The target is an HTH merR-type domain-containing protein, a member of a family of helix-turn-helix regulators. Its site is largely helical, combining a nonpolar patch with the face of a long helix bordered by charged side chains.

Target sequence: MKISEVARLTGLAPSAIRYYEQQDMFSPGQVERTSNGYRNYTTGALRRLELLQAGRDAGFTLAEMKNRMRDWDTLPDEKRAEILKTQLDVIDEKIERLSESRRQVHESLQTLQERLGSTGQ

The starting design is a minibinder of 69 residues that meets this site with two helices.

Starting sequence: STEEQKRRIAEKMEKLYALQDFFRRAYAEAVGSGDPALAAFVRALLREVGGLLFQLRFWQEKLDAEDQQ

The binder's first helix follows the target's long helix from about L84 to Q113. Its second helix runs back alongside and reaches the patch around target L51, F60, M65 and W72. All structures and effects on binding described here are computed estimates, and none has been tested by experiment. Each variant is built on the current lead, initially the starting design, and compared with it.

The L38R, V42L and G50L variant's predicted grip on the target is tighter than before. In the second helix, L50 rests against target A58, which glycine only grazed, while L42 keeps the contact with target V105. R38 gives up most of leucine's packing on target S108 and L109, and binder E29 loses its hydrogen bond to target Q113. Added nonpolar surface may outweigh these losses, though no single change can take the credit. This variant becomes the current lead.

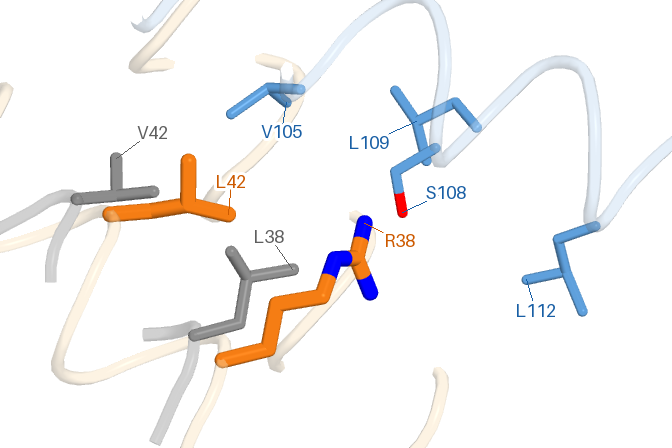
L38R and V42L near target V105, S108 and L109, with old side chains in gray, new ones in orange and target residues in blue. In every panel, a dashed line is a polar contact in that particular model; a bond that most other predictions lack is treated as absent in the text.

After I9V, K12W and E48K, the binder is predicted to bind about as before. W12, in the first helix, trades lysine's salt bridge with target D92 for a hydrogen bond and adds contact with target I91. The shorter V9 scarcely reaches target L88, and K48 forfeits the salt bridge with target R97. Gains and losses may cancel, and the current lead stays.

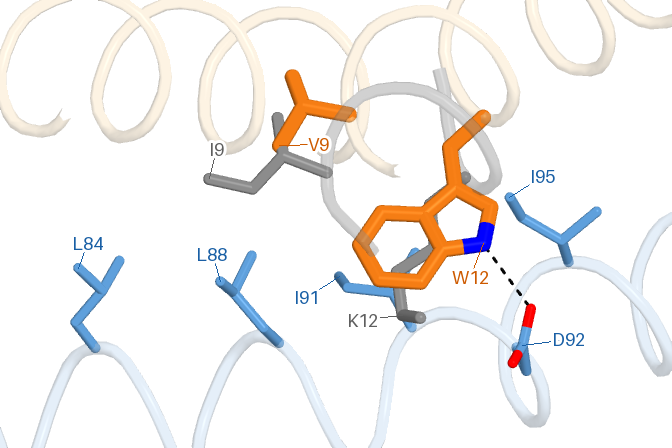
K12W and I9V beside target L88, I91, D92 and I95.

F22L, L50Y and K62F send predicted binding down against the current lead. L22 no longer reaches target H106. F62 still lies on target W72 and adds target R80, but cannot form lysine's salt bridge with target D73. Y50 extends to target D57, apparently without making up the difference, and the changes are dropped.

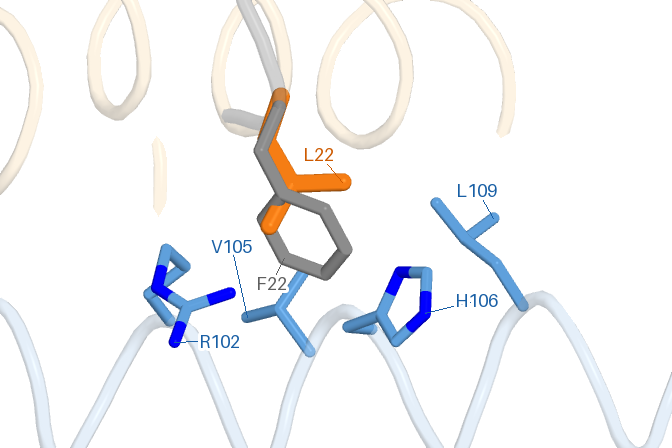
F22L beside target R102, V105 and H106.

If K15W, L16N and R47W go ahead, the current lead is expected to remain the better binder. Positions 15 and 16 both let go of target I95, and binder L19 loses target L98. W47 finds target A58 and G59, but uncovering the nonpolar middle of the long helix plausibly costs more than this gains.

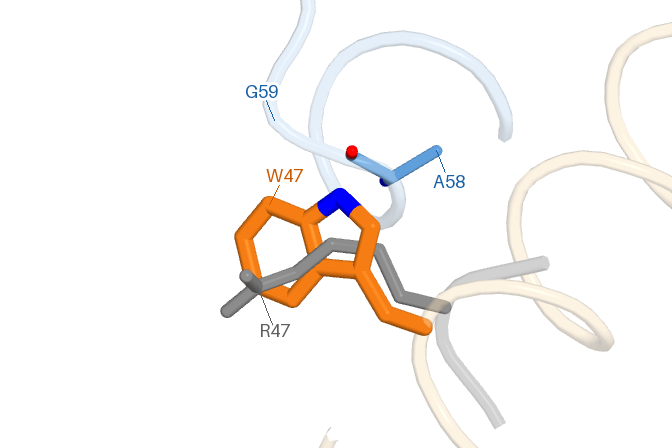
R47W beside target A58 and G59.

The Q5Y, F41R and L50G variant's modelled grip is looser than the current lead's. Y5 adds target L88 to its contact with target L84, but binder I9 loses its own hold on that L88. R41 gives up a faint contact with target V105, and glycine at 50 leaves target A58 nearly bare. The lost packing may explain the decline, and none of the changes is kept.

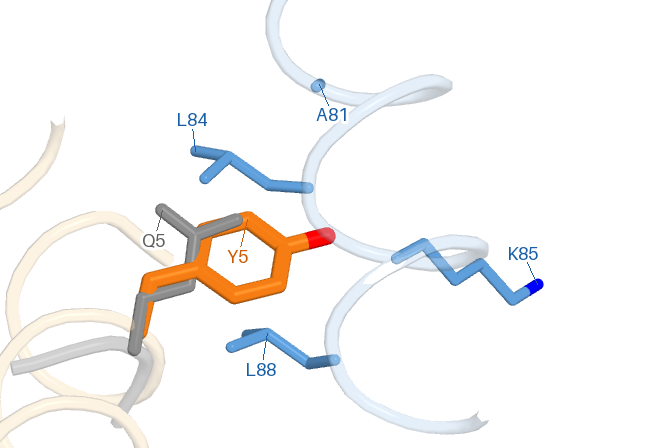
Q5Y beside target L84 and L88.

After L16K, L19Y and F23M, the binder is predicted to bind far more loosely. The original side chains form a nonpolar stripe on the first helix, covering target I95, L98, S101 and R102. The variant has no reliable bound arrangement, so its contacts cannot be read. A charge next to target I95 is one possible cause.

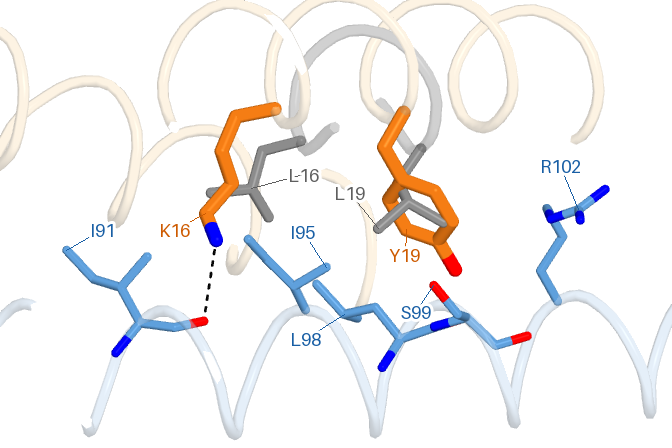
L19Y and L16K with target I95, L98 and R102.

L19G, F22W and L45F leave computed binding roughly flat. Glycine abandons target L98 and R102, but F45 now reaches that L98 from the second helix, and W22 preserves the contacts with target R102, V105 and H106. One helix may be filling in for the other. The current lead is retained.

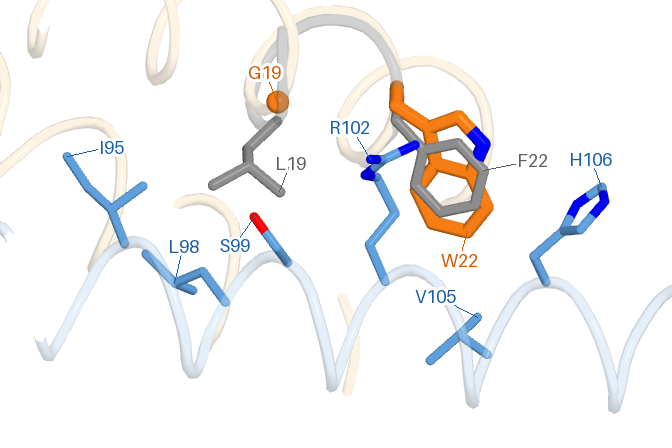
F22W and L19G beside target L98, R102, V105 and H106.

If A26E, L52E and L56D go ahead, the current lead is predicted to be the better binder by far. Binder L52 and L56 normally lie against target I91, with A26 just within reach of target V105. The variant cannot be placed on the target with confidence. Carboxylates are costly to remove from water, so these nonpolar surroundings probably suit them poorly.

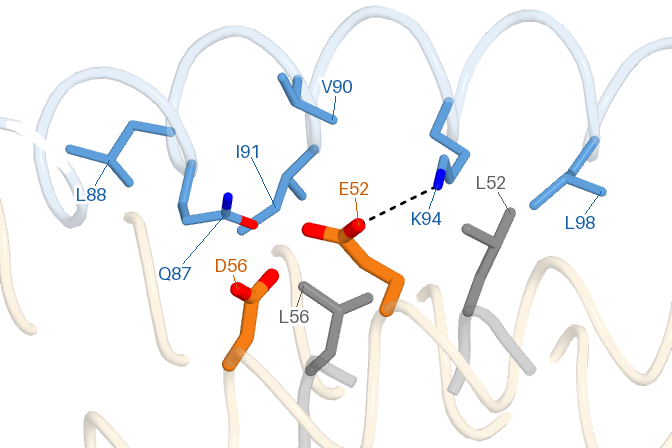
L52E and L56D with target I91 and K94.

The F23L, F54Y and F58L variant's predicted grip is looser than before. L23 falls away from target S101 and R102, and L58 loses target W72 while keeping its other neighbours. Y54 touches the same nonpolar pocket as phenylalanine, although its hydroxyl gains no hydrogen bond to the target. The cost cannot be assigned to one change, and all are set aside.

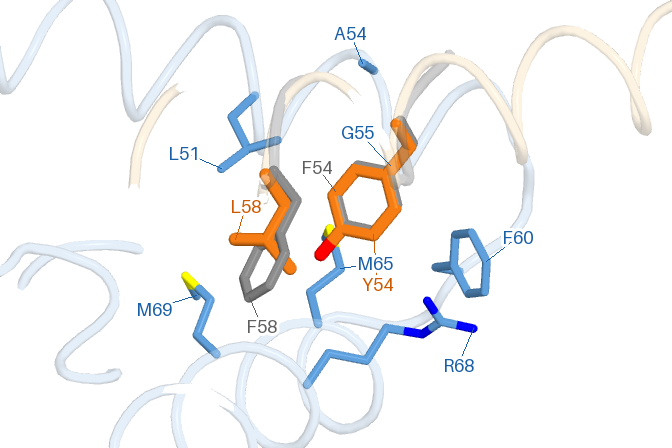
F54Y and F58L among target L51, F60, M65 and M69.

After K12M, F22Q and K62Y, the binder is expected to bind much more loosely. M12 and Y62 stay in contact but surrender the salt bridges to target D92 and D73. Q22 retains only target R102, leaving target V105 and H106, and binder W59 loses target L88. Losing charge pairs and packing together could account for the size of the drop.

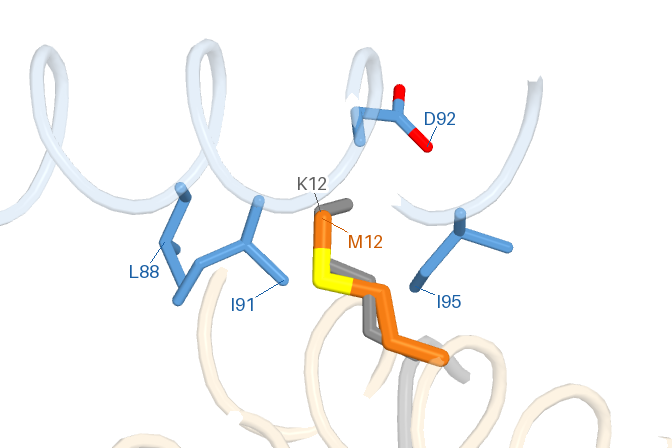
K12M beside target L88, D92 and I95.

With G51S, W59Y and E61D, predicted binding is about level with the current lead, which stays. S51, like glycine, only brushes target A58 and F60. The smaller ring of Y59 keeps target W72, L84 and Q87 but misses L88 and I91. D61 preserves the salt bridge with target R48 and adds contact with target L51, perhaps offsetting that loss.

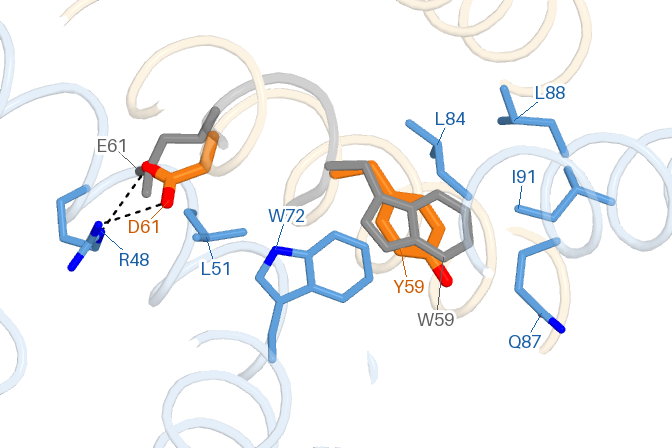
W59Y and E61D near target R48, L51, W72 and L84.

If K12N, R38F and E48W go ahead, the current lead is expected to be roughly matched. N12 forms a hydrogen bond to target D92, F38 covers target V105, S108 and L109, and W48 lies along target K94, R97 and L98. The salt bridges from positions 12 and 48 disappear, so the new packing may merely repay them. The changes are not carried forward.

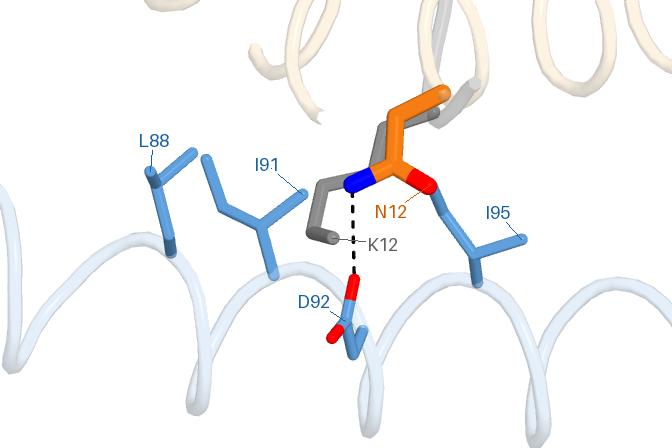
K12N beside target D92 and I95.

The F23Y, L45M and F58Y variant's computed grip is looser than before. Y23 forms hydrogen bonds to the target backbone at L98 and R102, and Y58 to target D73 and the backbone of target M69. Meanwhile M45 shifts from target S101 to L98, and binder F22 loses target H106. New hydrogen bonds replace bonds to water, which may be why they fail to rescue this variant.

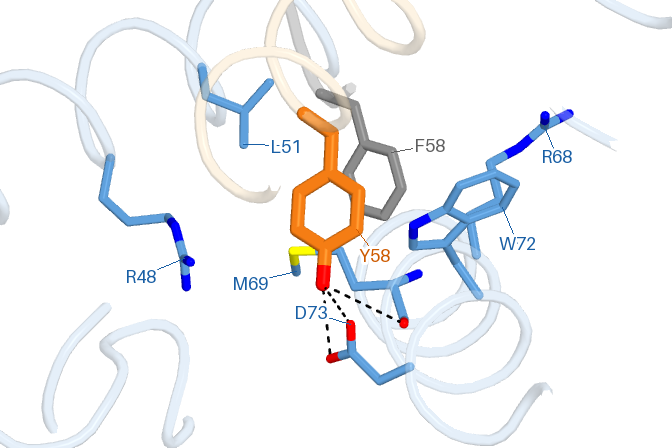
F58Y among target L51, M69, W72 and D73.

After R8F, R47I and L63P, the binder is predicted to hold far more loosely. F8 still touches target L88 but loses arginine's salt bridges with target D89 and D92. P63 leaves target L84, and proline may also distort the end of the second helix. Position 47 remains marginal beside target A58, making the other two changes the likelier causes.

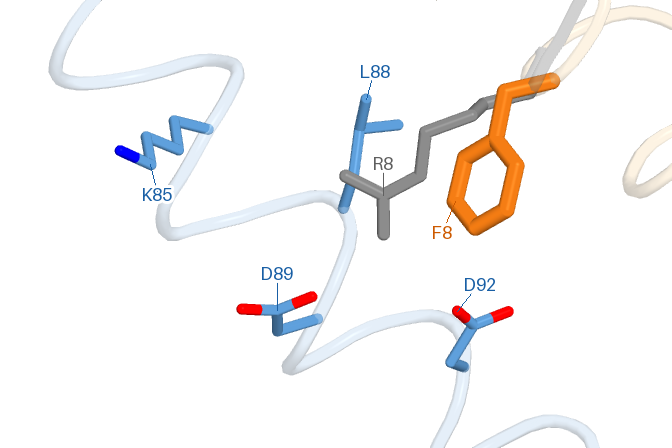
R8F beside target L88, D89 and D92.

E29Q, L50A and R57M bring predicted binding up against the current lead. M57 settles on target L51 and A54, which arginine only skimmed, and an uncharged, flexible side chain plausibly suits that nonpolar surface. A50 touches target D57 and A58, while Q29 stays at the fringe. Elsewhere, binder R38 gains a hydrogen bond to target S108, and binder D64 a salt bridge with target R47. The contributions cannot be separated, and all three changes pass into the new current lead.

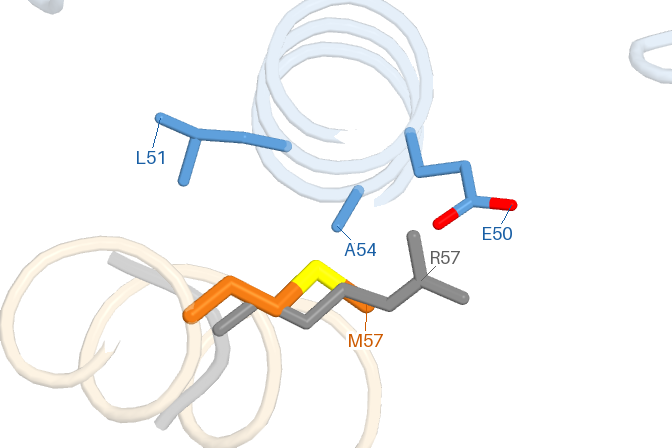
R57M beside target E50, L51 and A54.

If E48Q, F54M and D64N go ahead, the current lead is predicted to remain the stronger binder. The amides at 48 and 64 resemble the acids in shape but lose the salt bridges with target R97 and R47. M54 touches the same target residues as phenylalanine. The missing charges offer the clearest explanation, though methionine may also fill the pocket less well.

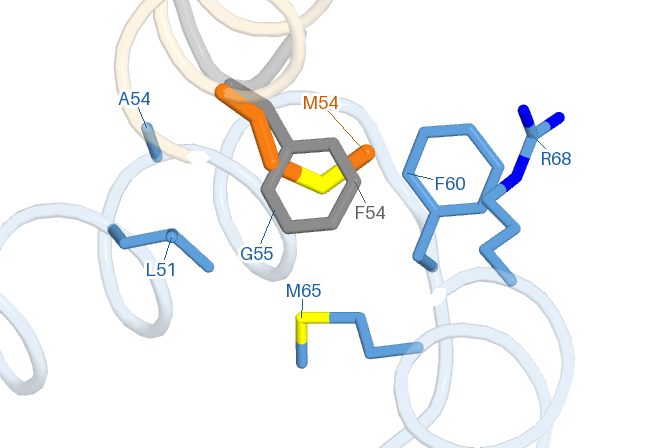
F54M among target L51, A54, G55, F60 and M65.

The L42V, A50S and F58I variant's modelled grip is hardly tighter or looser than before. V42 still meets target V105, and S50 keeps target D57 and A58. I58 exchanges target W72 for L51 and R68 while holding target M69, suggesting that a ring is dispensable here in this setting. The current lead stays.

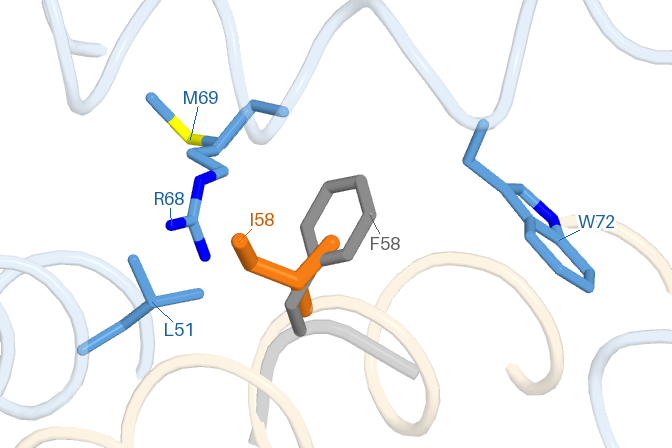
F58I among target L51, R68, M69 and W72.

The best design overall therefore carries E29Q, L38R, V42L, G50A and R57M relative to the start. It is predicted to bind far better than the starting design, and its interface is modelled with confidence.

Final sequence: STEEQKRRIAEKMEKLYALQDFFRRAYAQAVGSGDPARAAFLRALLREVAGLLFQLMFWQEKLDAEDQQ

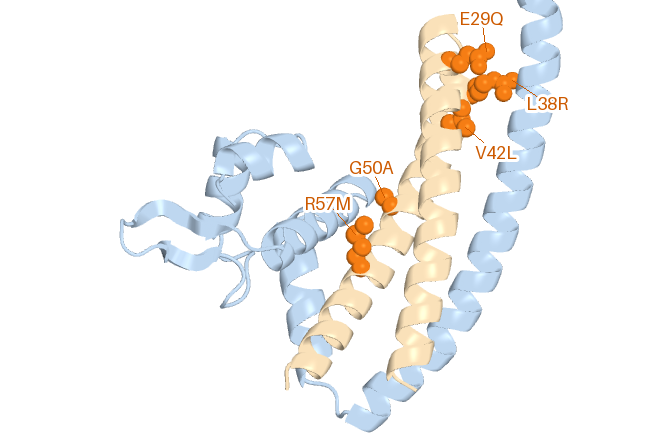
The whole final complex, with the target in pale blue, the binder in pale orange and side chains that differ from the start as orange spheres.

Because the changes come in groups, preferences at single positions are inferences. The predictions favor a nonpolar face against the target's long helix, supplied by binder L16, F22, F23, L52 and L56, with an aromatic ring at 59 spanning target W72 and L84. At the neighbouring patch they favor binder F54, methionine at 57 and a hydrophobic side chain at 58. A small side chain suffices at 50, and either valine or leucine serves at 42.

Around this core, the predictions favor complementary charges: binder R8 and K12 toward target D89 and D92, binder K62 toward target D73, and acids at 48, 61 and 64 toward target R97, R48 and R47. Positions 12 and 48 have some latitude in variants that keep a hydrogen bond to target D92 and add packing. The things to avoid are charged or strongly polar residues in the nonpolar face, proline in a contacting helix, and the loss of salt bridges without compensation.